Designing a minibinder against an archaeal STAS domain protein

The target is a STAS domain-containing protein from Archaea, possibly a single domain of it. Its site combines loop residues, including Phe16 and Phe45, with helices carrying the positively charged Arg18, Arg19 and Arg48 and a patch formed by Ser76, Met77 and Ala80.

Target sequence: MVKRILLSQEFGNNIFTRRTISAFFEKINSRKEAEIMLDFKSVDFISRSCADEYLKQKEESSKKIVERNMSQEICSMFNAVQSQYEKKGFTVSFVNCINNNKKIPA

Starting binder: NLSKEELFMIDEELDDELEEVIETGNKRGLKRILKKYEKYEYENKFLRGYIIYARSMLEKMENQ

Modelled complex:
Amino acid sequence: MVKRILLSQEFGNNIFTRRTISAFFEKINSRKEAEIMLDFKSVDFISRSCADEYLKQKEESSKKIVERNMSQEICSMFNAVQSQYEKKGFTVSFVNCINNNKKIPA
Amino acid sequence: NLSKEELFMIDEELDDELEEVIETGNKRGLKRILKKYEKYEYENKFLRGYIIYARSMLEKMENQ
Repeated sequence: MVKRILLSQEFGNNIFTRRTISAFFEKINSRKEAEIMLDFKSVDFISRSCADEYLKQKEESSKKIVERNMSQEICSMFNAVQSQYEKKGFTVSFVNCINNNKKIPA
Repeated sequence: NLSKEELFMIDEELDDELEEVIETGNKRGLKRILKKYEKYEYENKFLRGYIIYARSMLEKMENQ
């Protein structure tokens, strides 16, 4: 069973502070559902520190976490953080951004 | 005129300072941050995002 969570109801339009992210993942990791869909609808901005914490928490979570409705601005921040990890040789979890090239991976 | 390294440092400083004032509800600190950093708003999209967010938070605090 998949649990859908509207992040704008959790955080509003802007996601800020590492502590907010870590506390949120404690809540979703304690849930019964094996799959969590995180809906970024109406989320306009995420800070670099929050995107960093999100990727760390997703990597450590036992849940299958799927992201939906991420804006280009949100994707850009996650891509920037992931790119910095790749430069340092670290592997981190991938977040699936909307693909604009007319073909969406299955 | 700012280098990529200088913009990166500004981005990191702004993230840290803004996180602190938001967590503590420090409206005066938020005004100080805007005065210090708003001149960088158009240097890149991340700085623009931080400044837009900071303005919206100040407006929210002033309307409560």

The 64-residue binder meets the target with helices 1 and 3. Each mutant is made from the running best, initially this starting design. All structures and outcomes are computed: a prediction, rather than a laboratory measurement, decides each comparison.

What do Lys4Glu, Phe8Asp and Tyr50His do to the binder? The mutant scores below the start. In helix 3, histidine keeps tyrosine's contact with the target's Phe45 and Ser47, but loses Phe16 and a hydrogen bond to the Arg48 backbone, probably for lack of reach. In helix 1, position 8 trades contact with target Gln84 for a salt bridge to Arg48, while position 4 stays clear.

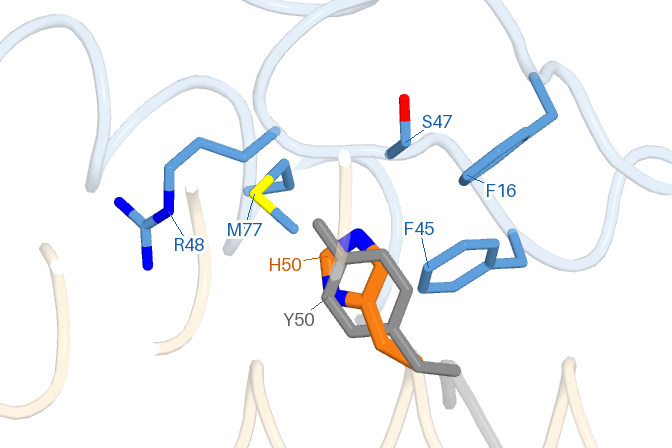
Tyr50His near target Phe16, Phe45 and Arg48, with the old side chain gray, the new one orange and target residues blue. Dashes in these pictures mark polar contacts in a single prediction; some don't hold up in repeat predictions, and the text doesn't count them.

How about Asp11Ser, Phe46Tyr and Tyr50Gln? Predicted binding is greatly reduced, and the binder cannot be placed reliably. Serine lacks the charge that paired with target Arg48, glutamine lacks the ring that lay against target Phe16 and Phe45, and Tyr46 adds a hydroxyl to the ring facing target Met77. Any of these could contribute.

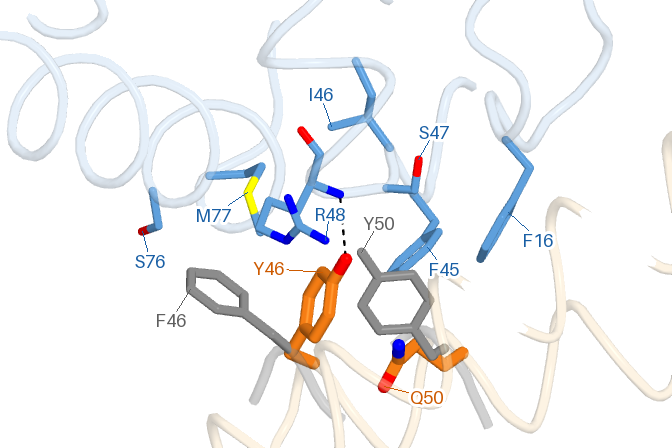
Phe46Tyr and Tyr50Gln with target Phe16, Phe45, Arg48 and Met77.

What happens with Glu5Asp, Gly49Ala and Tyr50His? This mutant scores far below the start, with no dependable bound structure. Binder Glu5 had no lasting contact and Gly49 only grazed target Phe45, so losing the well-connected Tyr50 is a plausible cause.

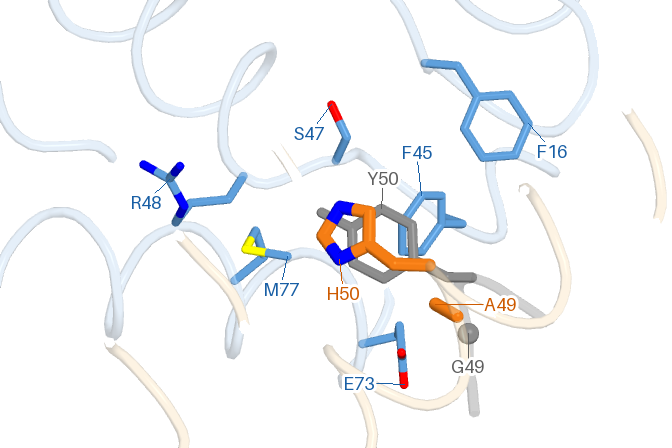
Tyr50His and Gly49Ala with target Phe16, Phe45 and Ser47.

And Glu5Asp, Gly49Ala and Tyr53Ala? Predicted binding is greatly improved, and all three mutations enter the running best. Ala49 now rests on target Phe45, while Asp5 stays off the interface. Ala53 keeps tyrosine's contacts with target Asn14 and Phe16 and adds Phe45. Farther along helix 3, Ser56 and Lys60 gain hydrogen bonds to target Asn14 and Asn13 respectively, and Met57 reaches target Phe16, although helix 1 gives up some contact. Removing the bulky ring probably lets helix 3 settle closer.

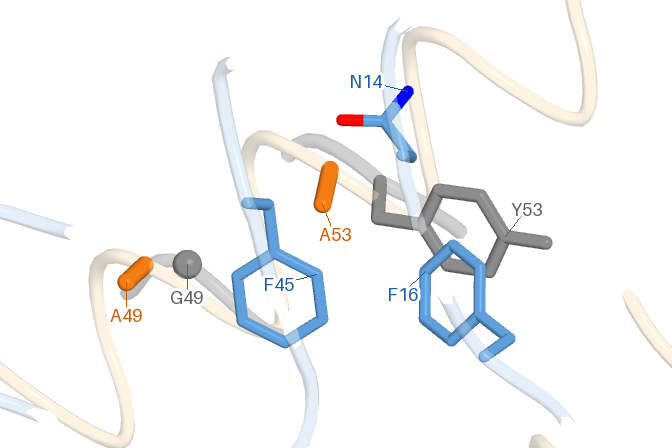
Tyr53Ala and Gly49Ala with target Asn14, Phe16 and Phe45.

What comes of Asp11Glu, Lys45Gln and Phe46Trp? The mutant scores above the running best and replaces it. Glu11 keeps the salt bridge to target Arg48, position 45 still only brushes target Ser76, and binder Glu19 gains a salt bridge to target Arg18. Trp46 covers the target's Ser76, Met77 and Ala80 as phenylalanine did, perhaps more fully, but its contribution is not isolated.

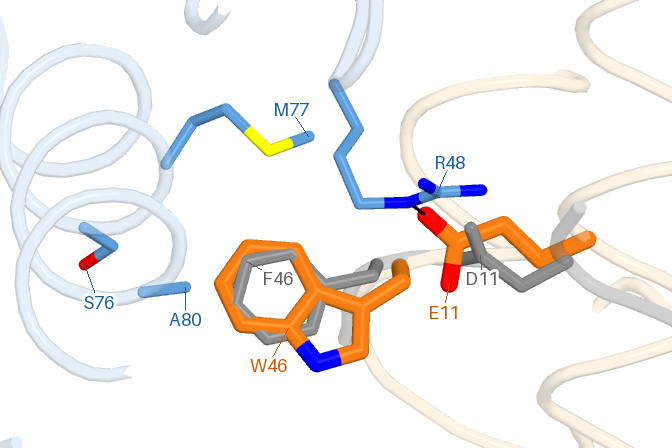
Phe46Trp and Asp11Glu with target Arg48, Ser76, Met77 and Ala80.

How do Ile22Val, Glu23Leu and Ala53Phe fare? They score far below the running best. In helix 1, the shorter Val22 loses target Thr17, and Leu23 touches that threonine but gives up the salt bridge to target Arg19. Phe53 keeps alanine's partners, yet its bulk may shift the binder, whose Glu19 and Trp46 also lose contacts.

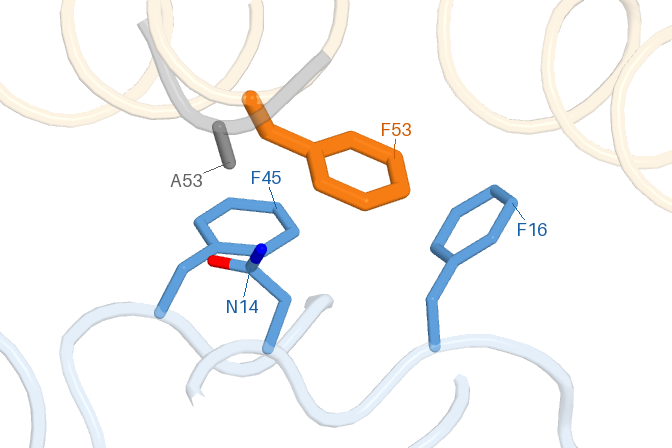
Ala53Phe with target Asn14, Phe16 and Phe45.

What about Leu18Trp, Trp46Tyr and Met57Ile? Predicted binding is sharply reduced, and the binder's placement becomes uncertain. Leu18 and Met57 both lay against target Phe16, where larger or differently branched side chains may fit poorly. Tyr46 also offers the target's Met77 patch a smaller ring.

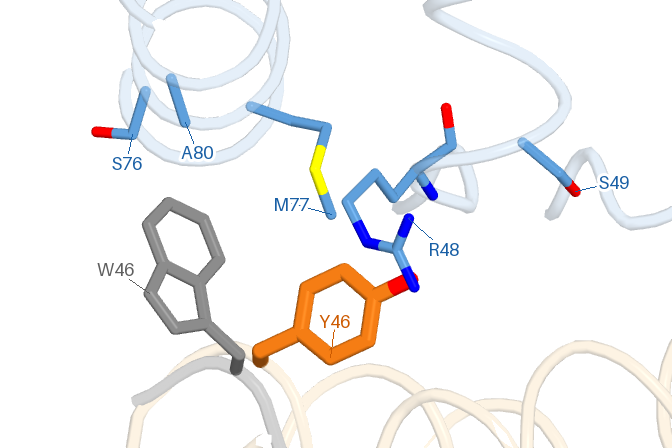
Trp46Tyr, overlaid on the earlier design's pose, with target Ser76, Met77 and Ala80.

What follows from Phe8Asp, Met9Gln and Glu12Ile? Predicted binding is essentially unchanged, and the running best stays. Position 8 loses its contact with target Arg48, while 9 and 12 have no stable contact before or after. The Phe8 ring appears dispensable here.

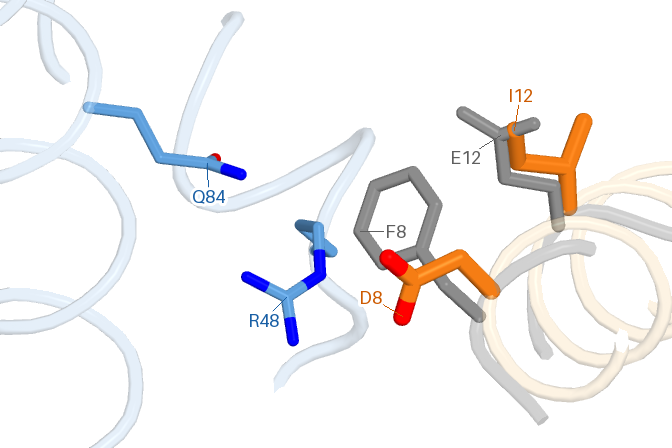
Phe8Asp and Glu12Ile with target Arg48 and Gln84.

Where do Glu41Ser, Trp46Phe and Tyr50Thr land? They score below the running best. Thr50 still touches target Phe45 but loses Ser47 and the Arg48 backbone hydrogen bond, as might be expected of a much shorter side chain. Phe46 keeps tryptophan's partners, and position 41, in helix 2, stays off the interface.

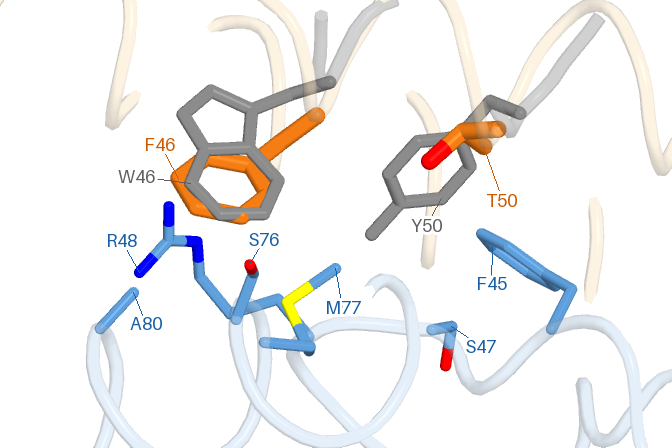
Trp46Phe and Tyr50Thr with target Phe45, Ser47, Arg48 and Met77.

What if Asn26Asp accompanies Trp46Phe and Tyr50Thr instead? Predicted binding is greatly reduced. Thr50 again keeps only target Phe45, and this time Phe46 loses target Ser76. Position 26, in a binder loop, makes no lasting contact, so the contacts do not clearly explain the steeper fall.

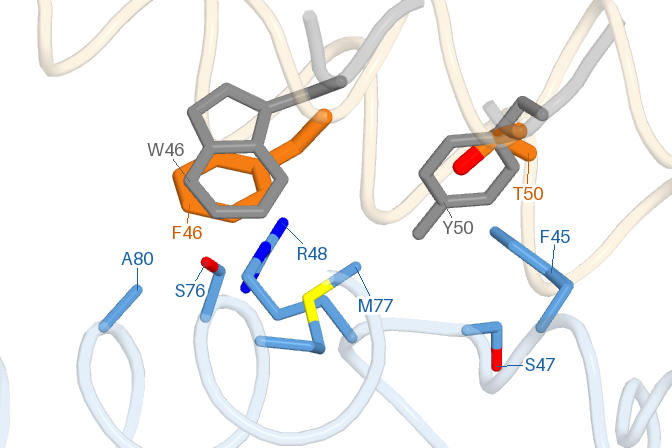
Trp46Phe and Tyr50Thr with target Phe45, Ser76, Met77 and Ala80.

How does the binder take Asp16Asn, Ile22Gln and Gln45Leu? It scores far below the running best, with no trustworthy pose. Binder positions 16 and 45 only skimmed the target, whereas Ile22 sat against target Phe16 and Thr17. A polar amide may be a poor substitute beside that aromatic ring.

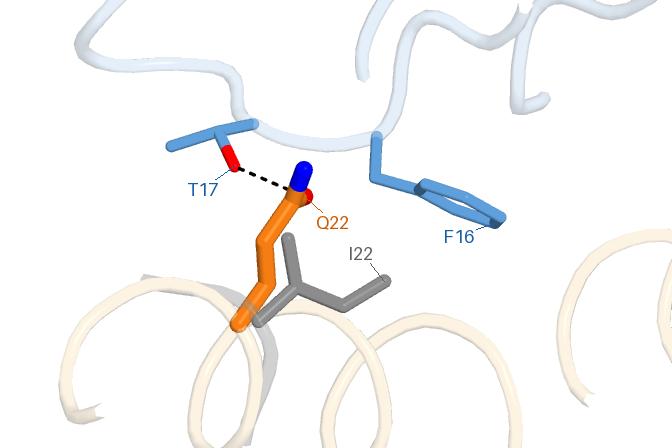
Ile22Gln with target Phe16 and Thr17.

What do Glu11Phe, Asp15His and Trp46Phe bring? Predicted binding is greatly reduced. Phe11 and His15 still touch the target, but Glu11's salt bridge to target Arg48 and Asp15's hydrogen bonds to target Ser49 are gone. Phe46 stays on its patch. Packing alone seems a poor replacement for those polar pairings.

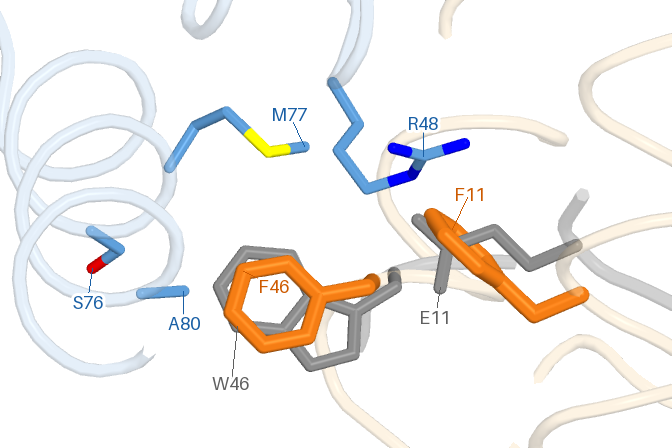
Trp46Phe and Glu11Phe with target Arg48, Ser76, Met77 and Ala80.

How about Glu12Asp, Glu19Asp and Ala53Arg? This mutant scores below the running best. Asp12 gains a salt bridge to target Arg48, while the shorter Asp19 loses the one to target Arg18. Arg53 adds a hydrogen bond to target Asn14, but binder Ser56 and Lys60 lose theirs, suggesting that arginine props helix 3 away from the loop.

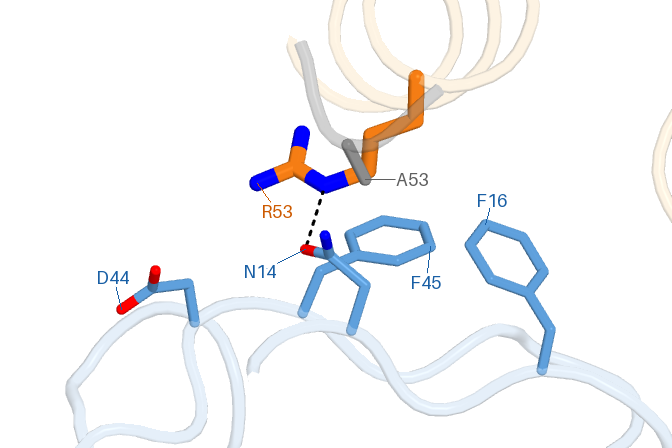
Ala53Arg with target Asn14, Phe16, Asp44 and Phe45.

What happens with Glu12Trp, Trp46Phe and Ala49Ile? Predicted binding is reduced. Ile49 keeps target Phe45 and adds Glu73, Phe46 retains its partners, and Trp12 finds none. The contacts leave the decline unexplained.

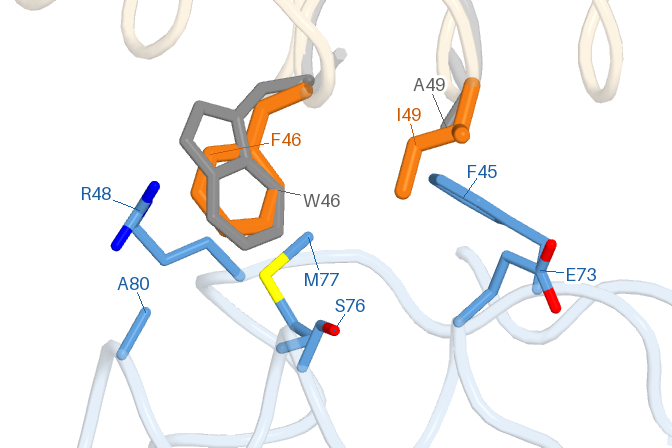
Trp46Phe and Ala49Ile with target Phe45, Glu73 and Met77.

And Glu12Arg, Glu19Gln and Met57Lys? The mutant scores about level with the running best and is not carried forward. Gln19 keeps the target's Thr17 and Arg18 backbone, exchanging the salt bridge for a hydrogen bond to target Ser49. Lys57 lies against target Phe16 as methionine did, presumably through its hydrocarbon stem. Position 12 remains free.

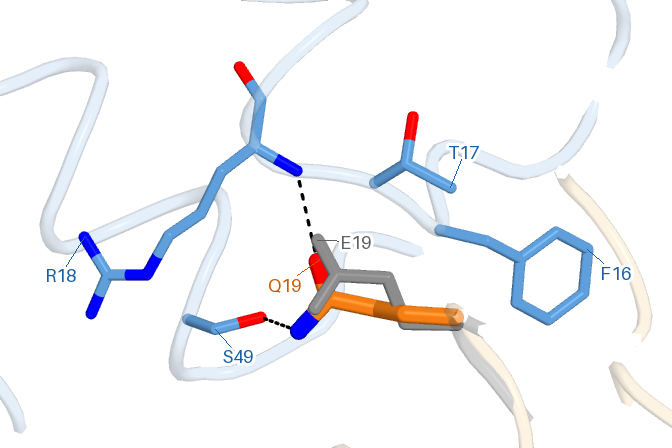
Glu19Gln with target Thr17, Arg18 and Ser49.

What comes of Asp15Gln, Glu23Gln and Ala49Asn? Predicted binding is sharply reduced, and no reliable complex emerges. The mutations neutralize the acids that engaged target Ser49 and Arg19 and put a polar group where alanine met target Phe45. Their effects cannot be separated.

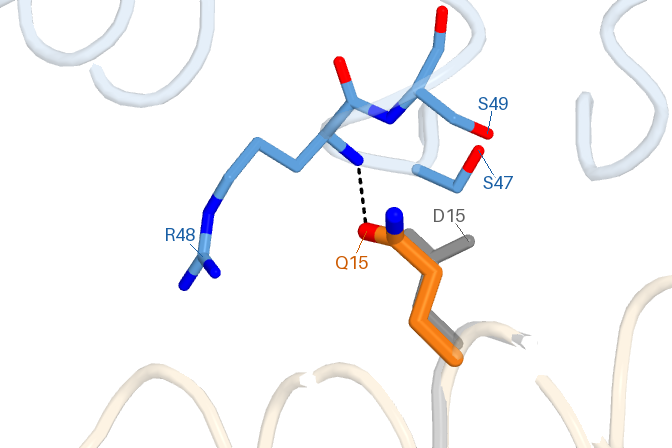
Asp15Gln with target Ser47, Arg48 and Ser49.

How do Phe8Gln, Glu12Trp and Ala53Ile fare? They score far below the running best. Trp12 now leans on target Arg48, which Gln8 only grazes. Ile53 keeps alanine's partners, but binder Ser56 and Lys60 lose their hydrogen bonds and Glu19 its salt bridge, consistent with crowding at position 53.

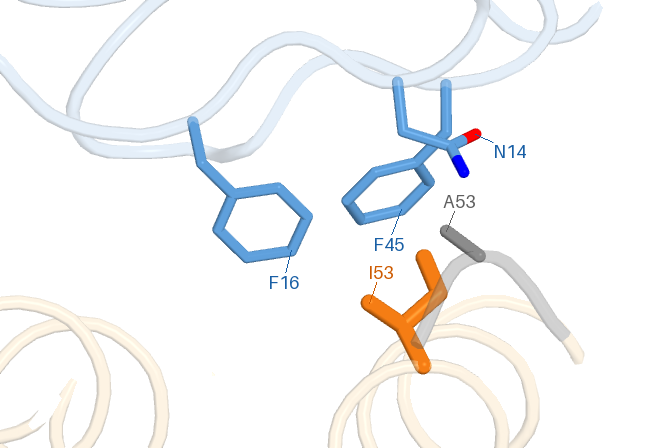
Ala53Ile with target Asn14, Phe16 and Phe45.

What about Phe8Trp, Asp15Ser and Ala54Leu? Predicted binding is greatly reduced. Trp8 stays on target Arg48, and Leu54 presses on target Phe16, which alanine hardly reached. Ser15 keeps a hydrogen bond to the target's Ser49 side chain but loses its backbone, and binder Tyr50 and Ser56 also lose hydrogen bonds. The added packing apparently cannot compensate.

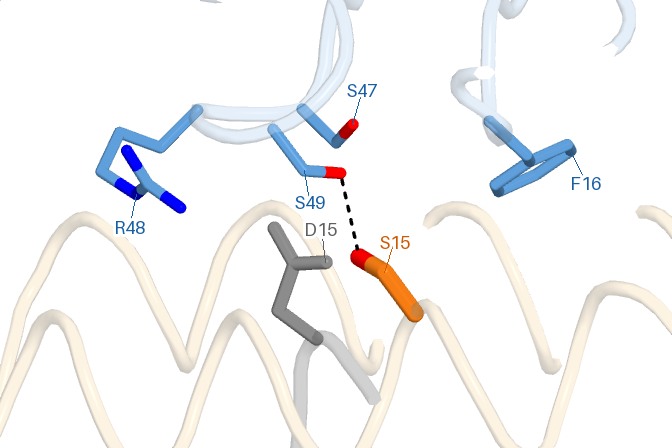
Asp15Ser with target Ser47, Arg48 and Ser49.

The best design overall carries Glu5Asp, Asp11Glu, Lys45Gln, Phe46Trp, Gly49Ala and Tyr53Ala. It scores far above the start, and its interface is predicted with confidence.

Final binder: NLSKDELFMIEEELDDELEEVIETGNKRGLKRILKKYEKYEYENQWLRAYIIAARSMLEKMENQ

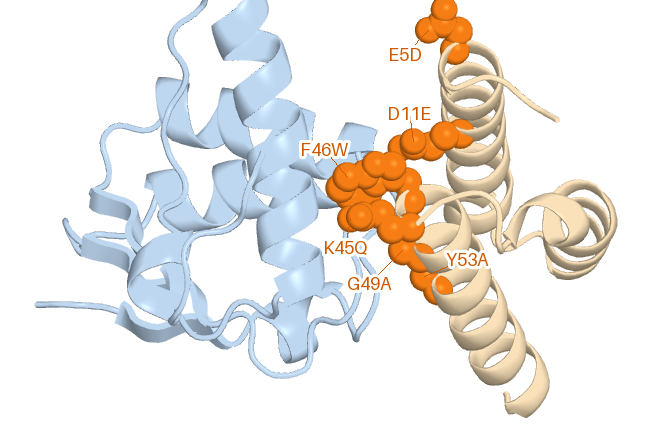
The final complex, with the target pale blue, the binder pale orange and side chains that differ from the start as orange spheres.

Because the mutations come in groups, the preferences of individual positions are inferences. On binder helix 3, the predictions favor tryptophan at 46 over the target's Met77 patch, tyrosine at 50 reaching from target Phe45 to the Arg48 backbone, and alanines at 49 and 53. Those small side chains appear to let binder Ser56 and Lys60 reach the target's Asn14 and Asn13.

On helix 1, they favor acids at 11, 15 and 23, facing target Arg48, Ser49 and Arg19, glutamate or glutamine at 19, and hydrophobic Leu18 and Ile22 against target Phe16. Binder positions 8, 9 and 12 look more forgiving. The changes to avoid, by these predictions, are enlarging Ala53, going beyond alanine at 49, shrinking Trp46 and replacing Tyr50 or Asp15.